# Mutating a nanobody against urease subunit gamma

The target is urease subunit gamma from *Natronomonas pharaonis*: MNLTPKERERLTIFMAAELARRRKERGVKLNHPETVAYISDWACERAREGMSVAEIRQEATALLTREDVMDGVPELVDMVQVEPMFPDGTKLVTIHDPIRADTREQLEE

The starting binder is a nanobody: QLQLVESGGGLVQAGGSMRLSCAASRNISRYHFGWHRQAPGKQRELVAKITFGLIYYADSVKGRFTISRDNTKNTVYLQMNSLKVEDTAVYYCAADRPAFERDYWGQGTQVTVSS

In silico complex, binder last:
Amino acid sequence: MNLTPKERERLTIFMAAELARRRKERGVKLNHPETVAYISDWACERAREGMSVAEIRQEATALLTREDVMDGVPELVDMVQVEPMFPDGTKLVTIHDPIRADTREQLEE
Amino acid sequence: QLQLVESGGGLVQAGGSMRLSCAASRNISRYHFGWHRQAPGKQRELVAKITFGLIYYADSVKGRFTISRDNTKNTVYLQMNSLKVEDTAVYYCAADRPAFERDYWGQGTQVTVSS
Repeated sequence: MNLTPKERERLTIFMAAELARRRKERGVKLNHPETVAYISDWACERAREGMSVAEIRQEATALLTREDVMDGVPELVDMVQVEPMFPDGTKLVTIHDPIRADTREQLEE
Repeated sequence: QLQLVESGGGLVQAGGSMRLSCAASRNISRYHFGWHRQAPGKQRELVAKITFGLIYYADSVKGRFTISRDNTKNTVYLQMNSLKVEDTAVYYCAADRPAFERDYWGQGTQVTVSS
């Protein structure tokens, strides 16, 4: 099977994010690569649906909390950058400090 | 706590038109919206869905129904044309916010199409 580099990258992000989702569902705290994949895949899917860059940047900070990830991961993931496809073309999305809240309850306030 | 209130339902003759509205209590720009319906004795089915830039229709309503959203009025609409008796159902507005993995539902509005 011959995939382009972009197709391989997107598939790699999806597969890594799927593993991360399954681990999170079982209560396993995510490590650094799993966290990046989880956020990156989410952003790519929202872009395909037409959520704006600004909205993705803001909403992505509500995906994971400190209790969802291993100790130290929030500080290691200080930025996630992707170039997802939007309905009107590819755009750069940079998400700063995506893990901010300690718990899910704090996000839902 | 997104609250959804449907309006616009009622009695209409076959071949007629009706517009349903779904008023949201908050800014709707980050939500997916859908209209579902449930006829007596049947399972609830998705009729139309609007994400941020994509729209879906069930085959049974394509070409007759149009979903739209007005973010400035925090309202989602379902324009129903060429109504048939089989369109009779309770219509529900539903929303989800992808970041929260949570669904919100309205109370439903009855649409009755008479022949």

The site is mostly helical and rich in glutamate. From the binder's first recognition loop, CDR1, Ser29, Arg30 and His32 reach target Glu55, Glu59 and Glu49, respectively. CDR2 lies along target Glu49, Gly50 and Met51, while CDR3 meets target Arg46, Glu59 and Glu108. Numbering is sequential along each chain and follows no antibody scheme.

All structures and binding effects here are model predictions, not experimental findings. Each candidate is built on and compared with the best design so far, called the reference.

## Pro98→Trp

Binder Pro98, in CDR3, rests against target Arg46. What happens with a tryptophan there?

The mutation is predicted to be deleterious. No reliable pose emerges, so there are no new contacts to inspect. The large ring may not fit, or the loop may need proline's rigidity.

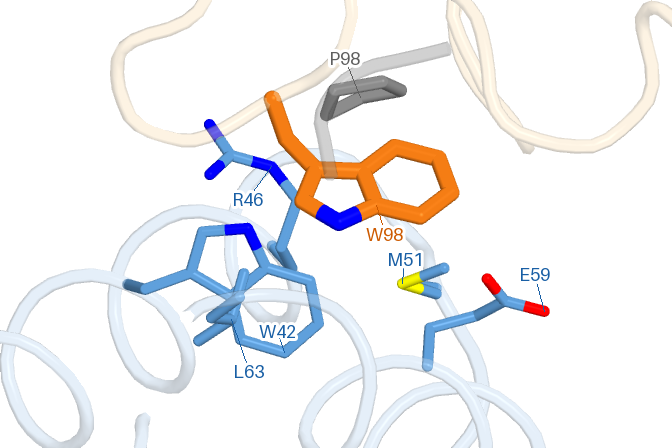
Pro98→Trp, with the old side chain in gray, the new one in orange, and target Trp42, Arg46, Met51, Glu59 and Leu63 in blue. Throughout, dashed lines are the polar contacts of just the one model drawn; the text follows the consensus of the predictions, so the two can differ.

## Arg102→His

Binder Arg102, in CDR3, forms a salt bridge with target Glu108. How does histidine compare?

It is predicted to be neutral, and the reference stays. His102 hydrogen-bonds to the same glutamate, and binder Glu101 gains a salt bridge with target Lys24. Together these may offset the lost charge pair.

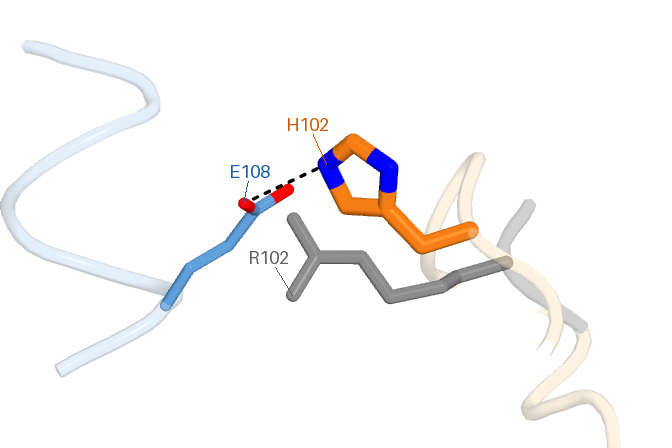
Arg102→His beside target Glu108.

## His32→Asn + Ala99→Ile

In CDR1, binder His32 hydrogen-bonds to target Glu49. In CDR3, Ala99 grazes target Trp42, Glu59, Ala62, Leu63 and Arg104. What comes of shortening one and enlarging the other?

The candidate underperforms in silico and cannot be placed on the target with confidence. Asparagine may fall short of the glutamate, or isoleucine may crowd its neighbors, but the effects cannot be separated.

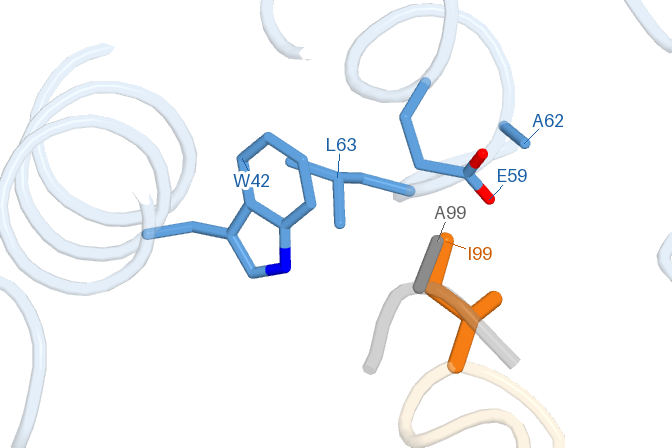
Ala99→Ile among target Trp42, Glu59, Ala62 and Leu63.

## Phe52→His

Binder Phe52, in CDR2, lies against target Glu49, Gly50 and Met51, and its backbone hydrogen-bonds to that of Glu49. What does a more polar ring do?

Computed binding holds about level, and Phe52 stays. The pose shifts, setting His52 against target Glu55. Binder Arg30 loses its bonds to target Gln58 and Glu59, while binder Gln1 and Arg26 gain hydrogen bonds around target Glu108 and Glu109, apparently an even trade.

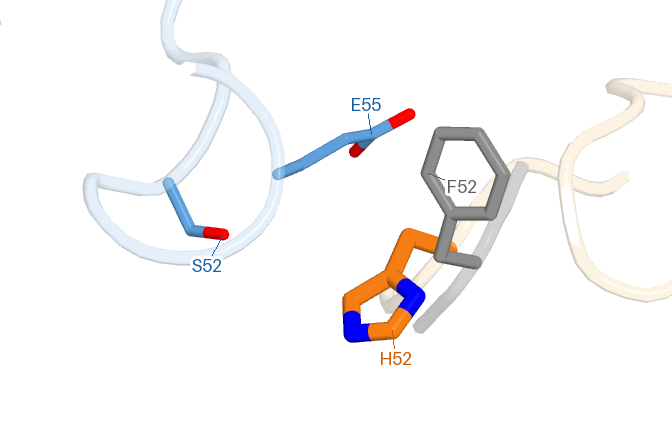
Phe52→His near target Ser52 and Glu55, with the old binder laid onto the new pose.

## Gly53→His + Phe100→Ile

Binder Gly53, in CDR2, shares a backbone hydrogen bond with target Glu49, and Phe100, in CDR3, brushes target Ala62 and Leu107. How does replacing both play out?

The pair is predicted to be neutral and is not kept. His53 preserves the backbone bond and leans on target Gly50, while Ile100 meets target Leu107. Binder arginines also reach target Glu109. The contacts do not explain why these additions bring no gain.

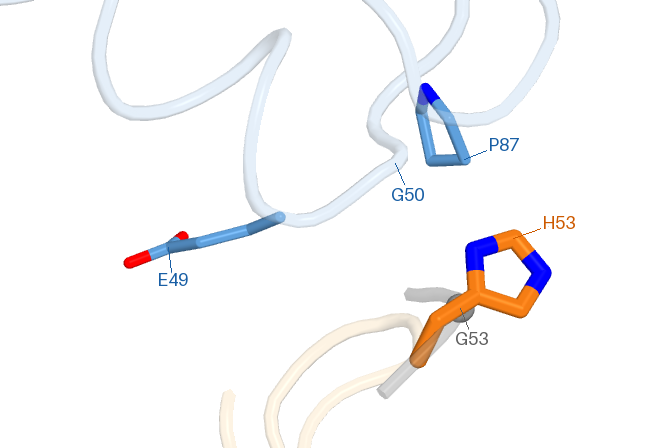
Gly53→His with target Glu49, Gly50 and Pro87.

## Arg30→His + Arg102→Asn

Binder Arg30 lies along target Gln58 and Glu59, with a hydrogen bond to the first and a salt bridge to the second. Binder Arg102 pairs with target Glu108. What if both arginines go?

This is predicted to destabilize the complex, and no dependable pose is found. Losing both positive charges at an acidic site is a plausible cause, though neither mutation can be blamed alone.

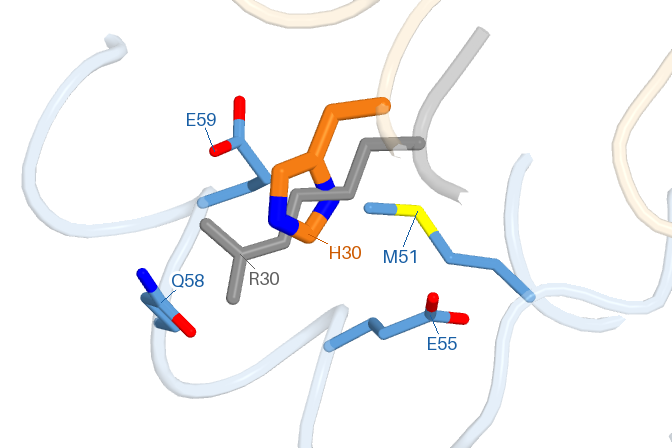
Arg30→His with target Met51, Glu55, Gln58 and Glu59.

## Thr51→Tyr

Binder Thr51, in CDR2, hydrogen-bonds to the backbone of target Glu49. How does a large aromatic residue fare here?

It scores about level with the reference and is set aside. Tyr51 finds no lasting contact and the pose shifts, breaking the hydrogen bonds from binder Arg30 and His32 to target Gln58 and Glu49. New bonds from binder Gln1 and Arg26 to target Glu108 may compensate.

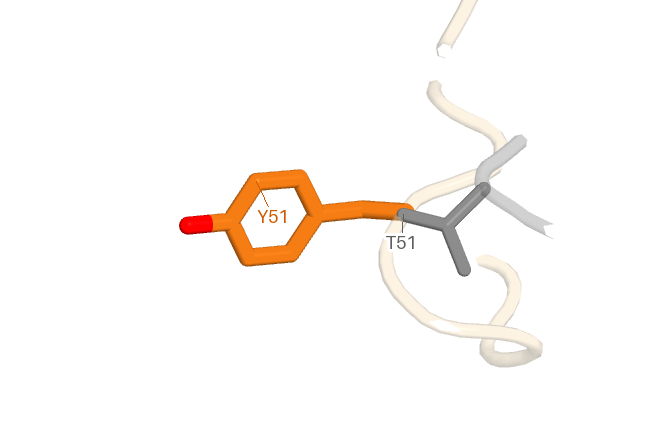
Thr51→Tyr, with the old binder laid onto the new pose and no target residue close enough to draw.

## Leu54→Asn

Binder Leu54, in CDR2, only skims target Arg48 and Glu49. Does a polar side chain change things?

Computed binding is essentially unchanged, as is the reference. In a shifted pose, Asn54 hydrogen-bonds to the backbone of target Gly50, but binder His32 loses its bond to target Glu49 and binder Phe52 its packing there. Gains and losses seem to cancel.

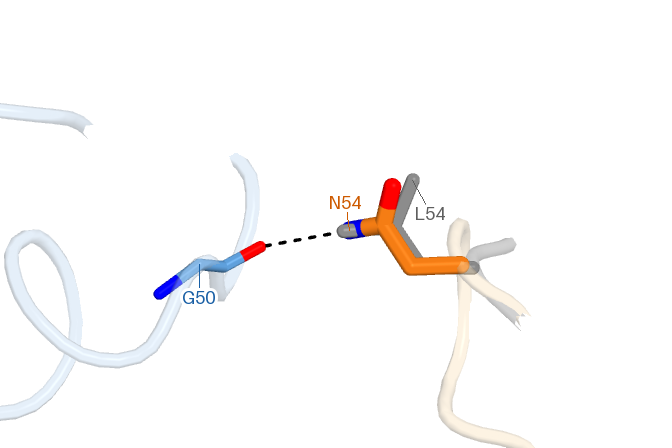
Leu54→Asn near target Gly50, with the old binder laid onto the new pose.

## His32→Tyr

Binder His32 hydrogen-bonds to target Glu49. What does tyrosine make of that position?

The swap is predicted to be neutral and is not adopted. Tyr32 keeps the hydrogen bond and also presses against the glutamate, while binder Phe52 loses its packing and Gly53 its backbone bond there. Either ring appears able to reach this partner.

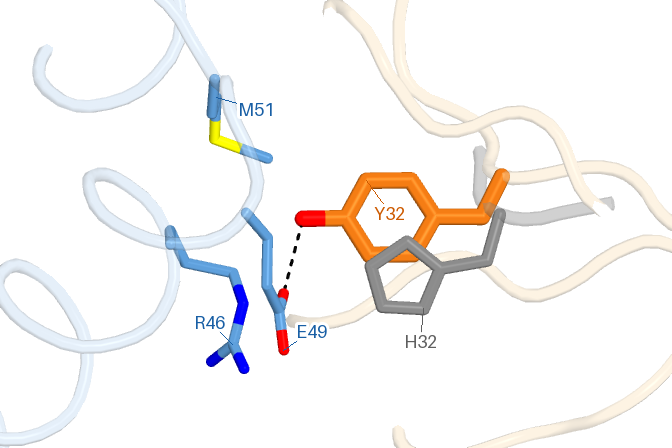
His32→Tyr with target Arg46, Glu49 and Met51.

## Leu54→Pro + Phe100→Ile + Asp103→Glu

Binder Leu54 lightly touches target Arg48 and Glu49, as Phe100 does target Ala62 and Leu107. Binder Asp103, in CDR3, has no stable partner on the target. What do these mutations do together?

Computed binding goes up slightly, and this candidate becomes the reference. Pro54 settles against target Glu49 and Ile100 against target Ala62, while Glu103 remains unengaged. Closer packing may be the reason, but no single mutation can take the credit.

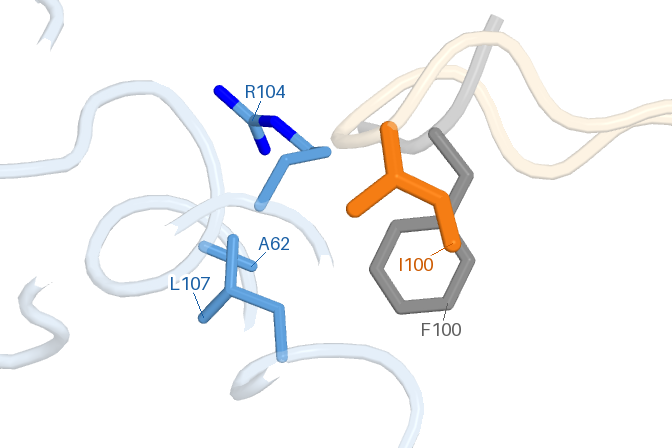
Phe100→Ile with target Ala62, Arg104 and Leu107.

## Arg30→Thr + Thr51→Leu

Binder Arg30 still hydrogen-bonds to target Gln58 and forms a salt bridge with Glu59, whereas binder Thr51 now only grazes target Glu49. What follows from replacing both?

The candidate scores far above the reference and takes its place. Thr30 nestles against target Met51, Glu55 and Glu59, and Leu51 against target Glu49. Binder Phe52 regains its backbone bond to that glutamate, and binder Pro98 now meets target Trp42.

Glutamate has a nonpolar stem behind its charged tip, and a close fit against such stems may be worth more than a flexible salt bridge. How the gain divides between the mutations is not resolved here.

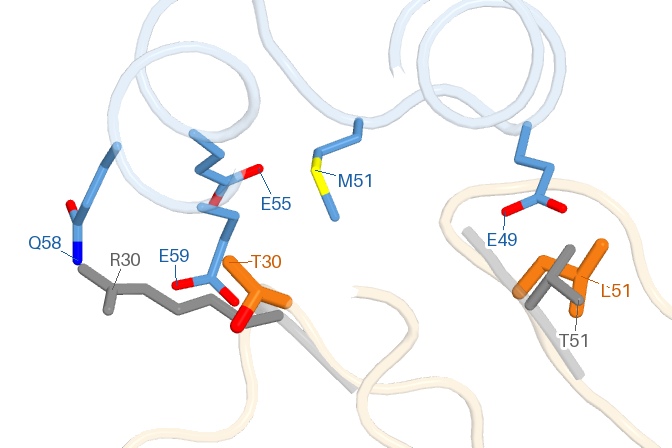
Arg30→Thr + Thr51→Leu with target Glu49, Met51, Glu55, Gln58 and Glu59.

## Phe33→Leu

Binder Phe33, in CDR1, makes no consistent contact with the target. Does its identity matter?

Leucine is predicted to be beneficial and is carried forward. Leu33 makes no consistent contact either, so the interface offers no explanation. An effect on how the loop sits is one possibility.

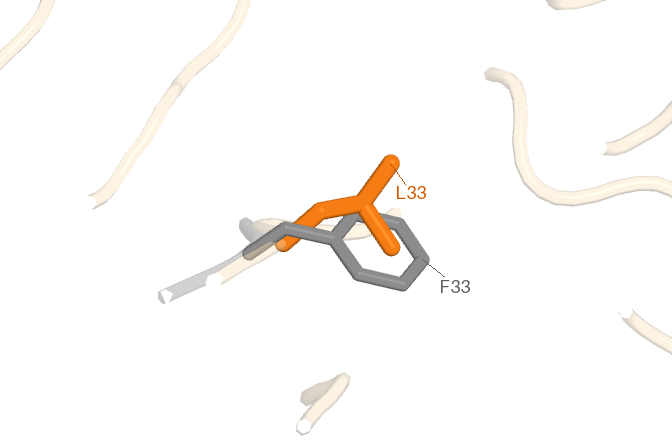
Phe33→Leu, with no target residue close enough to draw.

## Tyr56→Asp

Binder Tyr56, in CDR2, also lacks a lasting target contact. What does a negative charge do there?

The mutation is predicted to be neutral, so Tyr56 stays. Asp56 likewise finds no partner, which may be why it is tolerated. Binder Gln1, Leu2 and Arg26 pick up bonds to target Glu109 without evident benefit.

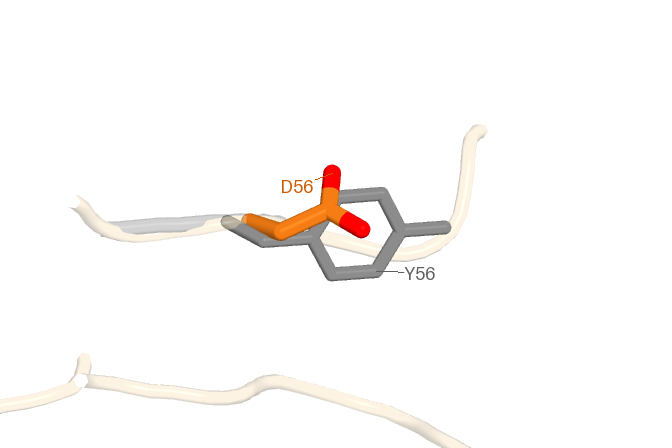
Tyr56→Asp, with no target residue near enough to show.

## Leu51→Ser

Binder Leu51 sits against target Glu49. How does a small polar residue compare?

Computed binding goes down, and Leu51 stays. Ser51 hardly reaches the glutamate, and binder Phe52 loses its backbone bond to it. New hydrogen bonds to target Glu108 and Glu109 do not make up the difference. This isolated change suggests that leucine's packing helps hold CDR2 against the target backbone.

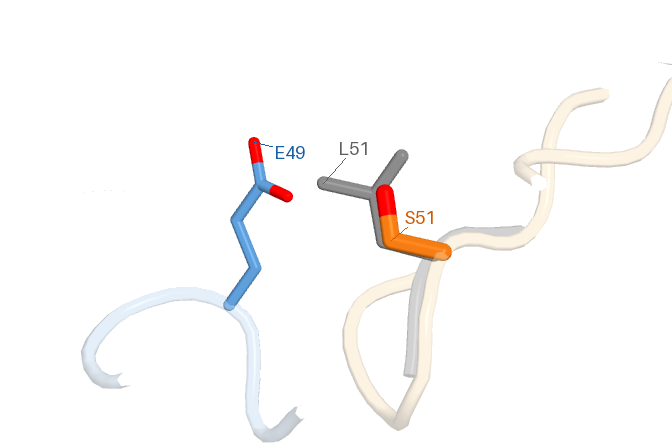
Leu51→Ser beside target Glu49.

## Asp96→Tyr

Binder Asp96, in CDR3, has no persistent contact with the target. What happens when it becomes tyrosine?

The candidate slightly outperforms the reference in silico and replaces it. Tyr96 has no persistent contact either, leaving the cause unclear. Removing a negative charge near an acidic site might help, as might a change in loop shape.

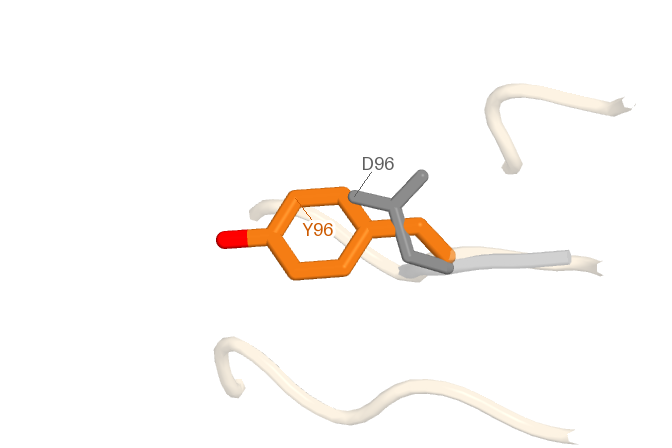
Asp96→Tyr, with no target residue within drawing range.

## Glu101→Lys

Binder Glu101, in CDR3, brushes target Tyr38. What is the effect of reversing its charge?

It is predicted to be neutral, and the reference stands. Lys101 touches the tyrosine just as lightly, while binder Ala99 loses its packing against target Trp42. Charge seems to matter little at this peripheral position.

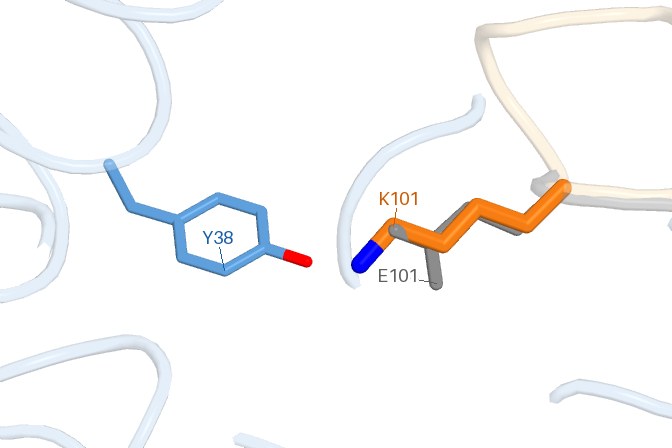
Glu101→Lys beside target Tyr38.

## The final design

The best design carries Arg30→Thr + Phe33→Leu + Thr51→Leu + Leu54→Pro + Asp96→Tyr + Phe100→Ile + Asp103→Glu. It scores far above the start in silico, and its interface is predicted with confidence.

Its sequence is: QLQLVESGGGLVQAGGSMRLSCAASRNISTYHLGWHRQAPGKQRELVAKILFGPIYYADSVKGRFTISRDNTKNTVYLQMNSLKVEDTAVYYCAAYRPAIEREYWGQGTQVTVSS

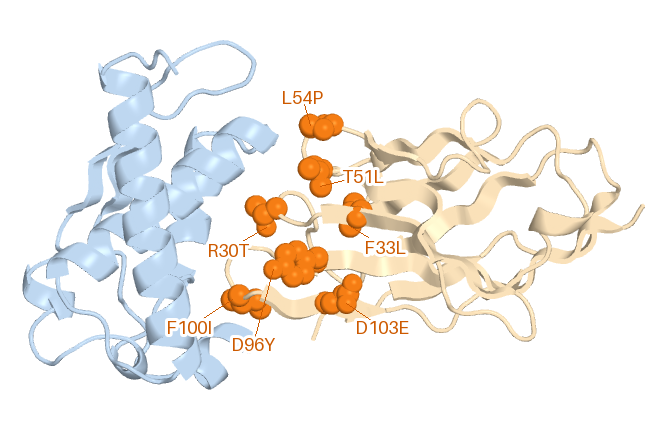
The whole final complex, with the target in pale blue, the binder in pale orange and side chains that differ from the start as orange spheres.

## What this target wants from a binder

The predictions favor a mix of polar bonds and close packing around the target's glutamates. Binder Ser29 and His32 supply hydrogen bonds to target Glu55 and Glu49, and binder Arg97 and Arg102 form salt bridges with target Glu59 and Glu108. Tyrosine at 32 and histidine at 102 are tolerated, each keeping its partner.

For packing, the favored combination is a compact threonine at binder position 30, which also hydrogen-bonds to target Glu59 in the final model, and an aliphatic leucine at 51. Next door, Phe52 covers target Glu49, Gly50 and Met51 and bonds to the target backbone. Small residues in CDR3 complete the fit, with Pro98 against target Trp42 and Arg46, and Ala99 against target Trp42 and Glu59. Binder positions without steady target contact, such as 33 and 96, can also improve computed binding.

The predictions argue against tryptophan at binder position 98, serine at 51, asparagine at 32 combined with isoleucine at 99, and histidine at 30 combined with asparagine at 102. They also give little reason to chase extra bonds to target Glu108 and Glu109, which appear repeatedly without raising computed binding.